Side-chain substitutions in a minibinder against a Paramecium SCP2 protein

The target is an SCP2 domain-containing protein from Paramecium.

Target sequence: MHSDPIFVFMASKGLSDKLRKKVKGKICFKVIRGSEHKLWLIDIDSKKVIPDTSKDADTIFNIQDDDMVCFSKGQTNLRTLFMRKKLVIEGDFANAIRFTSDLLPKMPLL

Starting minibinder sequence: SLIAEMMGMTLEELIARARAAKPEDQPPYLAFMWLQYPDDEAFLEFFEELYRKMSEEQRRSLQERMQAFMERIDEELAAQQ

Predicted structure:
Amino acid sequence: MHSDPIFVFMASKGLSDKLRKKVKGKICFKVIRGSEHKLWLIDIDSKKVIPDTSKDADTIFNIQDDDMVCFSKGQTNLRTLFMRKKLVIEGDFANAIRFTSDLLPKMPLL
Amino acid sequence: SLIAEMMGMTLEELIARARAAKPEDQPPYLAFMWLQYPDDEAFLEFFEELYRKMSEEQRRSLQERMQAFMERIDEELAAQQ
Repeated sequence: MHSDPIFVFMASKGLSDKLRKKVKGKICFKVIRGSEHKLWLIDIDSKKVIPDTSKDADTIFNIQDDDMVCFSKGQTNLRTLFMRKKLVIEGDFANAIRFTSDLLPKMPLL
Repeated sequence: SLIAEMMGMTLEELIARARAAKPEDQPPYLAFMWLQYPDDEAFLEFFEELYRKMSEEQRRSLQERMQAFMERIDEELAAQQ
């Protein structure tokens, strides 16, 4: 997935204080590209990003890979994706209200 | 139209109207406020207050009703052209 580096970077750098203050519980991103998907579980309490699981997720964001990349760059937001039916939210919807793109790390550019 | 009325309201007026509305009529206000005031602390607190009071059925219908409101926005914008 083109979005994989975003989650790998979060796992290596740790969760920001801003993210941990704004969002609660376990958030899974189910990133979709064609017939494939990749699961990334952001566990706020344990401060971990865990691949290939949605175990005990309070919220699952079903998002296209390209949209996830745009979201990470601040080029879109979960609100716009949701309203256009490009984001499918399972579980606690309130997490979508609080999860803004500025909570994700800025990826280094070349 | 409801959209035109909402465009003329402050956040405080929108919150008051949503609070007075029947639960089934609240999602359009929440969708509009999320579109216009996505980072406003008063909106965030109000949304959580309402969401916490919602039944499981109301929470399930919330997403569909918010998305339906966005379709009405698109329809009104198309009709103006």

All structures and outcomes here are predicted rather than measured, and real binding may differ.

1. The first trial makes Q67R in the starting design, whose Gln67 touches target Phe82 and Lys85 and hydrogen-bonds to the Phe82 backbone. The variant scores about the same, so the starting design remains the current lead. Arginine keeps these contacts and reaches target Met83, but binder Glu71 loses its salt bridge to Lys85, perhaps offsetting the gain.

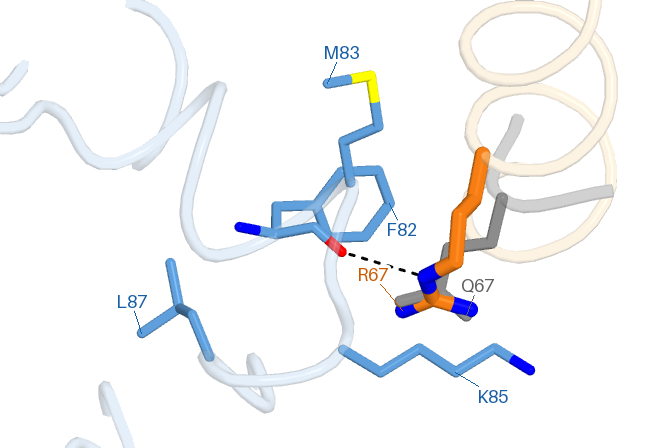
Q67R near target Phe82, Met83 and Lys85, with the old side chain gray, the new one orange and target residues blue. Each close-up shows one of several predicted models, with close polar atoms joined by dashes; only those that persist from model to model count as bonds in the text.

2. D74E lengthens an acidic side chain that forms a salt bridge with target Arg84. It is predicted to improve binding and is kept. The extra methylene probably supplies useful reach, since glutamate preserves the bridge while resting against target Met83 and Arg84. Elsewhere, binder Tyr51 gains a hydrogen bond to target Asp92.

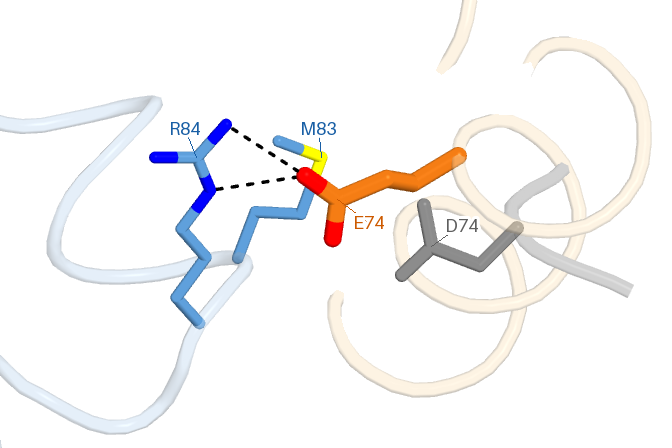
D74E beside target Met83 and Arg84, with the old binder laid onto the new pose.

3. M70I replaces a methionine lying against target Phe82 and Met83. The variant scores far below the current lead. Isoleucine touches both residues, but binder Phe47 loses contact with target Phe93, and binder Tyr51 loses its hydrogen bond to the Phe93 backbone. A β-branched side chain may fit poorly here and disturb more distant contacts.

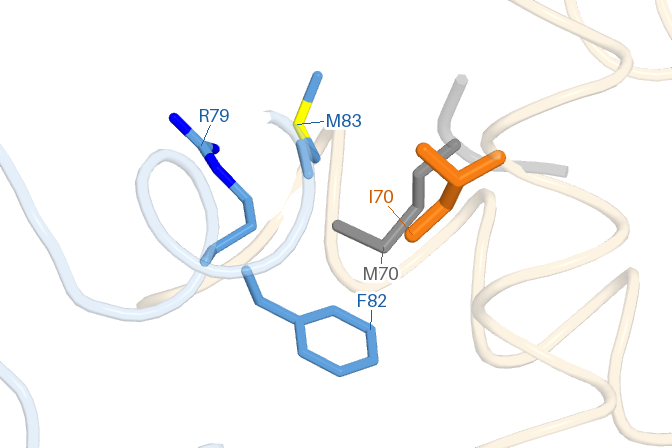
M70I with target Arg79, Phe82 and Met83.

4. In W34Q+P38N, the outgoing tryptophan contacts target Arg79, Phe82, Phe93, Ala96 and Ile97, and the proline touches Arg79. The pair is predicted to impair binding severely. The binder shifts, with both new residues hydrogen-bonding to target Asn77 and Arg79, and the glutamine also to Thr80. These polar contacts apparently cannot replace a large ring covering a hydrophobic patch, although neither substitution is tested alone.

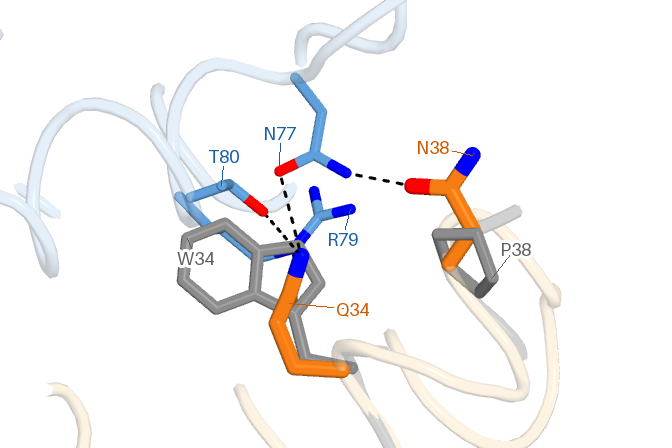
W34Q+P38N with target Asn77, Arg79 and Thr80, the old binder laid onto the new pose.

5. L35V+Q67T changes the leucine touching target Arg79 and the glutamine bonded to the backbone of target Phe82. It scores below the current lead. Valine meets target Met83 and makes a backbone hydrogen bond to Arg79, while threonine still touches Phe82 but loses the bond. That loss, or placing β-branched residues in helices, could account for the decline.

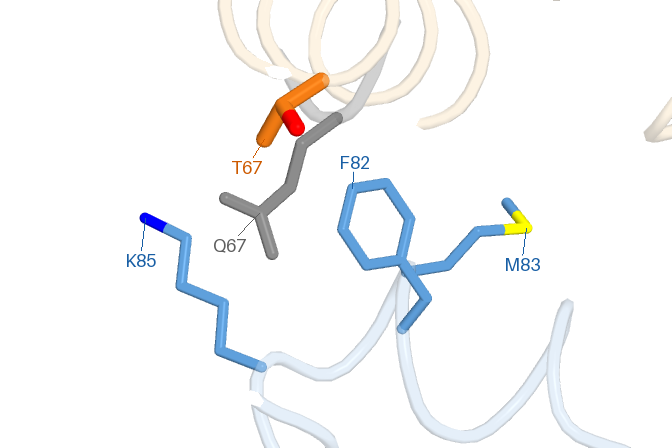
Q67T with target Phe82, Met83 and Lys85.

6. W34D alters only the tryptophan that spans the patch around target Phe82, Phe93 and Ile97. The result falls far below the current lead, and the binder cannot be placed reliably. A small, charged side chain is presumably a poor partner for this nonpolar surface.

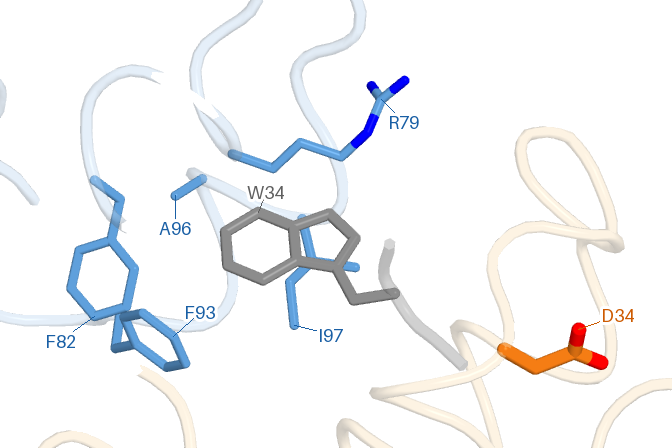
W34D laid onto the earlier pose, with target Arg79, Phe82, Phe93, Ala96 and Ile97.

7. L35I+Q63E+Q67N revisits binder Leu35 and Gln67, which touch target Arg79 and Phe82 respectively, and adds binder Gln63, which lies against target Phe82 and Phe93. Predicted binding is greatly impaired. Isoleucine bonds to Arg79 through its backbone, glutamate retains only Phe93, and asparagine lacks the hydrogen bond to Phe82. Binder Tyr51 also loses its bond to Phe93. The missing bonds to the target backbone may matter, but no single substitution can be blamed.

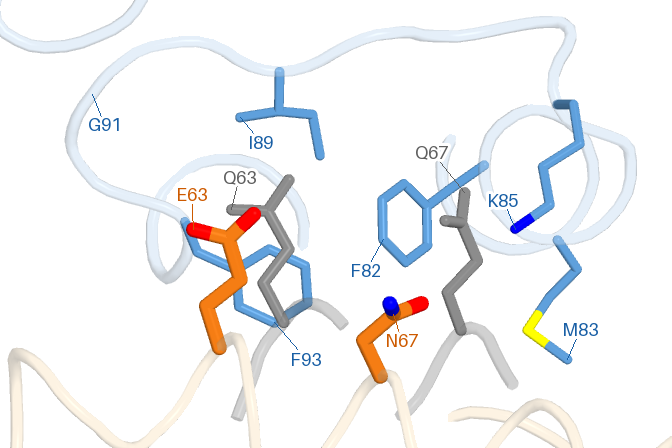
Q63E+Q67N among target Phe82, Lys85, Ile89 and Phe93.

8. E71Q neutralizes the glutamate paired with target Lys85. It scores above the current lead and is carried forward. Glutamine gives up the salt bridge, settles against target Met83 and hydrogen-bonds to its backbone. Unlike a carboxylate, an amide can donate a hydrogen bond to a carbonyl, which likely explains the preference.

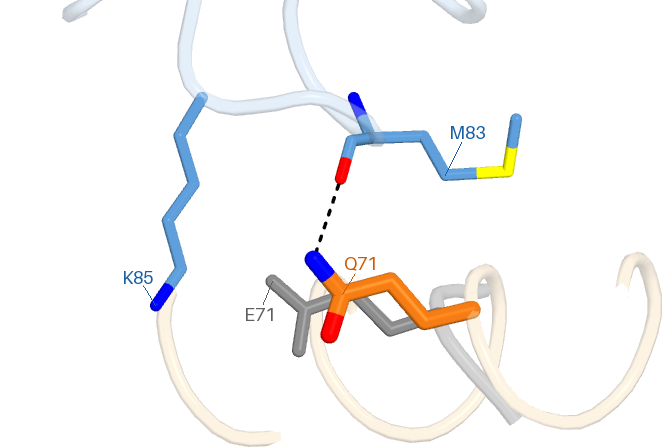
E71Q with target Met83 and Lys85.

9. L44F+R52Y replaces a leucine touching target Ile97 and an arginine with no consistent target contact. Together they are predicted to improve binding, and both enter the current lead. Phenylalanine reaches target Ile97 and Arg98, while tyrosine lies against target Asp92 and Ala94 and hydrogen-bonds to Asp92. The broader interface probably helps, though the share of each substitution is unknown.

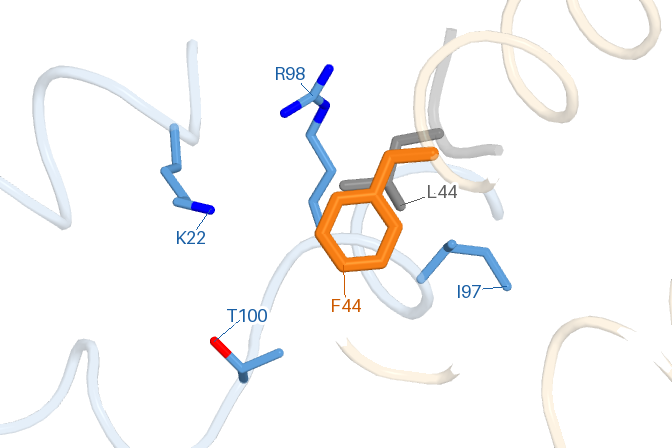
L44F with target Lys22, Ile97, Arg98 and Thr100.

10. M70V exchanges the methionine that now touches target Arg79, Phe82 and Met83. This variant scores below the current lead. Valine reaches only Met83, and binder Gln71 loses its hydrogen bond to that residue. As with isoleucine, a branched side chain seems unable to reproduce the fit of flexible methionine.

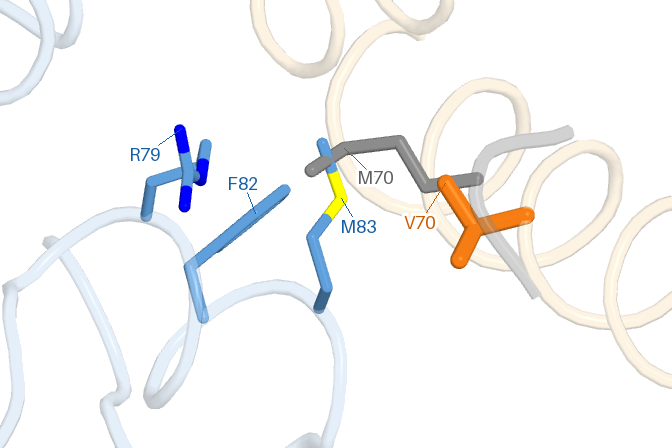
M70V with target Arg79, Phe82 and Met83.

11. Q63V replaces a glutamine that contacts target Phe82 and Phe93 and hydrogen-bonds to the backbone of target Ile89. Predicted binding is essentially unchanged, and the current lead stands. Valine keeps the aromatic neighbors without the hydrogen bond, suggesting that this bond contributes little.

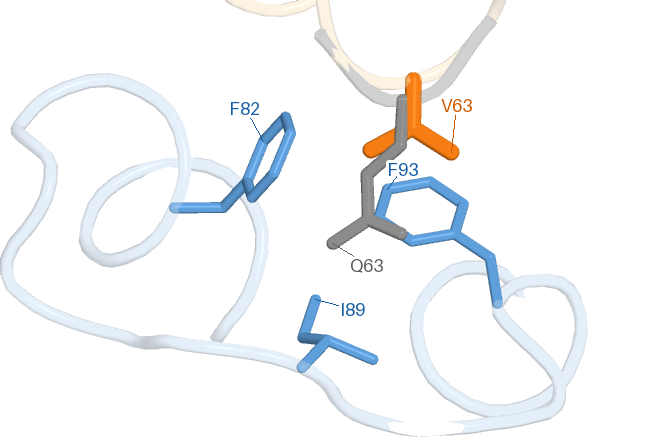
Q63V with target Phe82, Ile89 and Phe93.

12. W34F+Q67R changes the tryptophan on the target's hydrophobic patch and the glutamine bonded to target Phe82. The pair scores far below the current lead and yields no dependable binding arrangement. Because Q67R alone is neutral in the starting design, W34F is the likelier cause: a smaller aromatic ring may not fill the site.

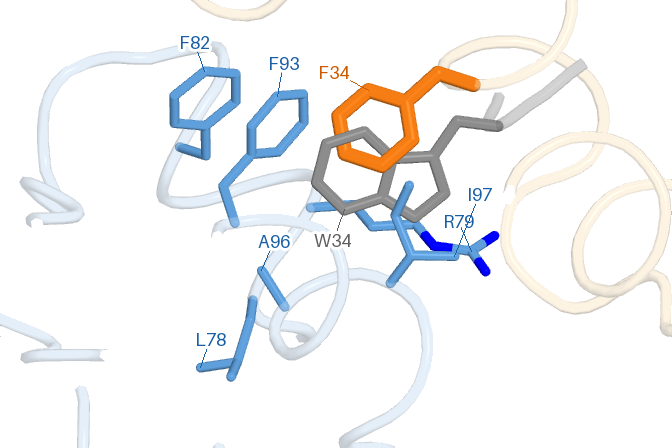
W34F with target Arg79, Phe82, Phe93, Ala96 and Ile97.

13. F32M+Q63A+I73V alters the glutamine beside target Phe82, Ile89 and Phe93, along with two binder residues lacking steady target contacts. It scores about level with the current lead and is not adopted. Even alanine touches both target phenylalanines, again implying that binder position 63 does not need an amide.

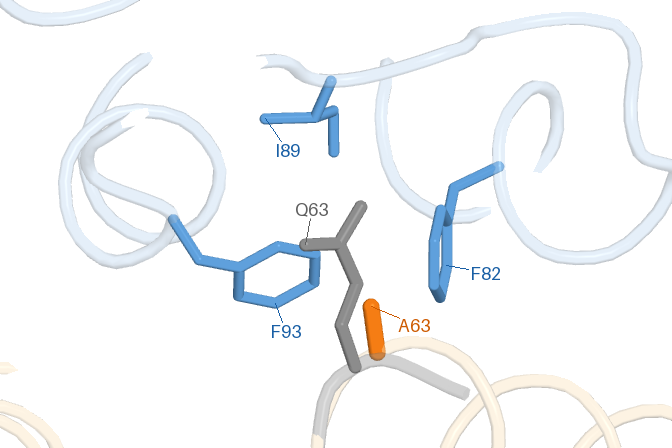
Q63A with target Phe82, Ile89 and Phe93.

14. W34Y+E48Y+M70Q replaces the tryptophan on the hydrophobic patch, a glutamate salt-bridged to target Arg98, and the methionine against target Arg79, Phe82 and Met83. The combination is predicted to impair binding sharply, leaving the binder's placement uncertain. Earlier trials make binder positions 34 and 70 plausible causes, while the effect of E48Y cannot be separated.

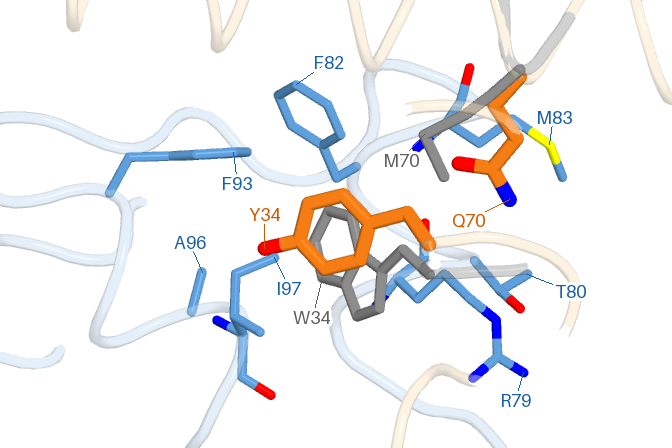
W34Y+M70Q laid onto the earlier pose, with target Arg79, Phe82, Met83, Phe93 and Ile97.

15. M6L changes a methionine in the binder's first helix that has no regular contact with the target. The outcome is neutral, and methionine stays. Leucine likewise remains clear of the target, which probably explains the indifference.

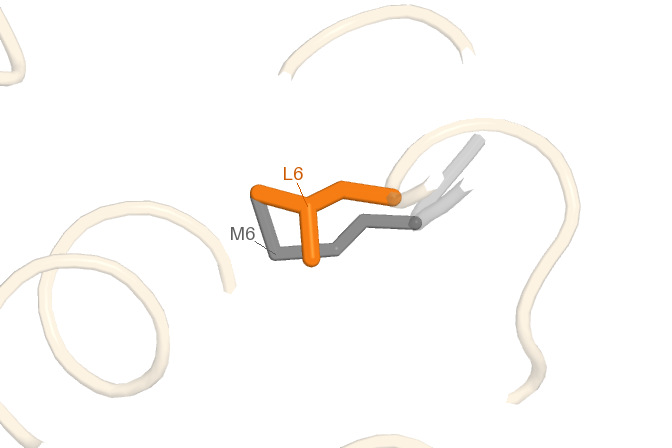
M6L, with no target residue near enough to be drawn.

16. E41Y+F44M replaces a glutamate salt-bridged to target Arg98 and the phenylalanine against target Ile97 and Arg98. The variant roughly matches the current lead, which is retained. Tyrosine finds no lasting partner and methionine only grazes target Lys22 and Ile97, while binder Tyr52 gains a hydrogen bond to Arg98. The lost contacts may be minor, or the new bond may compensate.

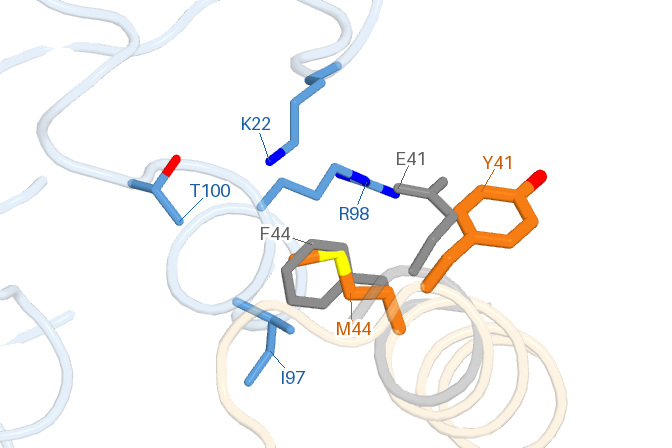
E41Y+F44M with target Lys22, Ile97, Arg98 and Thr100.

17. R17A+F44K+I73V changes the same phenylalanine beside target Ile97 and Arg98, plus two binder residues without steady target contacts. It scores above the current lead, and all three substitutions are kept. Lysine touches Ile97 but sits near the like charge of target Lys22, and the other two stay off the interface. Binder Tyr51 gains a hydrogen bond to the backbone of target Gly91, and binder Tyr52 gains one to Arg98, which loses its bridge to binder Glu41. These mixed changes do not clearly explain the gain.

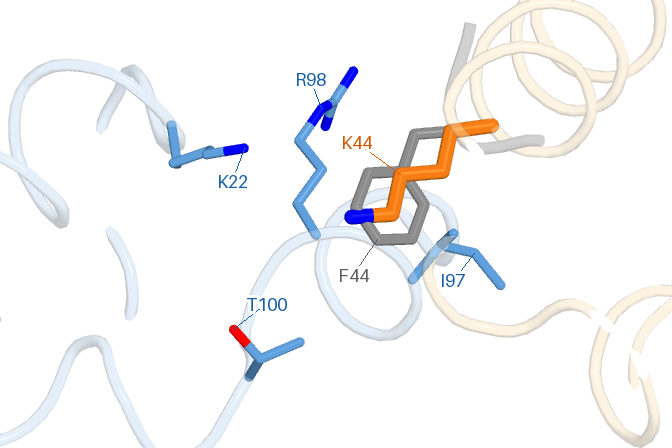
F44K with target Lys22, Ile97, Arg98 and Thr100.

18. Y51H replaces a tyrosine that lies along target Asp92, Phe93 and Ala94 and hydrogen-bonds to the backbone of target Gly91 and Phe93. The variant scores far below the current lead, with no trustworthy position on the target. Histidine is probably too short to provide the same packing and hydrogen bonds.

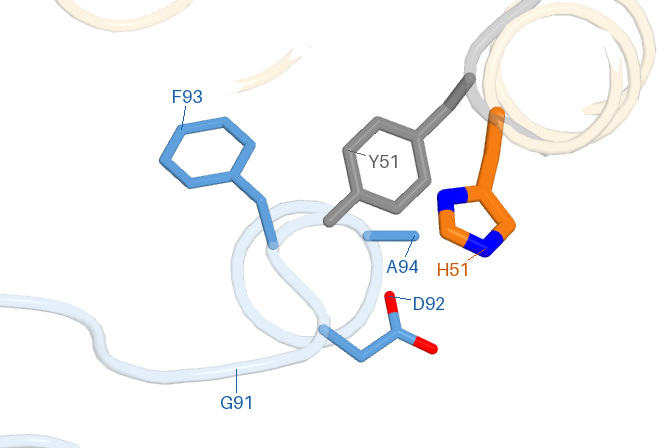
Y51H laid onto the earlier pose, with target Gly91, Asp92, Phe93 and Ala94.

The best design comes from trial 17 and carries R17A+L44K+R52Y+E71Q+I73V+D74E relative to the start. It scores far above the starting design, and its interface is predicted with confidence.

Final sequence: SLIAEMMGMTLEELIAAARAAKPEDQPPYLAFMWLQYPDDEAFKEFFEELYYKMSEEQRRSLQERMQAFMQRVEEELAAQQ

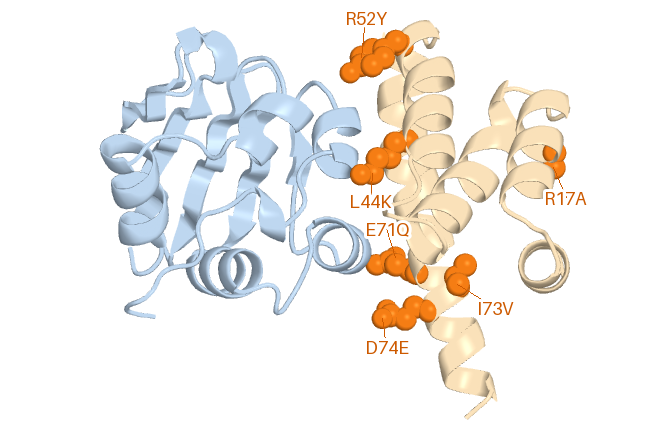
The final complex, with the target pale blue, the binder pale orange and side chains that differ from the start as orange spheres.

The predictions favor a binder that covers the nonpolar surface formed by target Phe82, Met83, Phe93, Ala96 and Ile97. Binder Trp34, Tyr51 and Met70 appear to carry this interface, supplying respectively a large aromatic ring, a phenol that bonds to the target backbone, and a flexible, unbranched hydrophobic chain. Binder Phe47 and Met66 also contact this surface but are untested.

Around that core, the predictions favor polar side chains with enough reach: binder Glu74 for target Arg84, binder Gln71 for the backbone of target Met83, and probably a long hydrogen-bond donor at binder position 67 for the backbone of target Phe82. Binder Tyr52 may help by extending the interface over target Asp92. Binder position 44 accepts varied side chains, and position 63 tolerates small nonpolar ones. The changes to avoid, on these predictions, are smaller or more polar replacements for binder Trp34, histidine at 51, β-branched residues at 70 and, less certainly, short side chains at 67.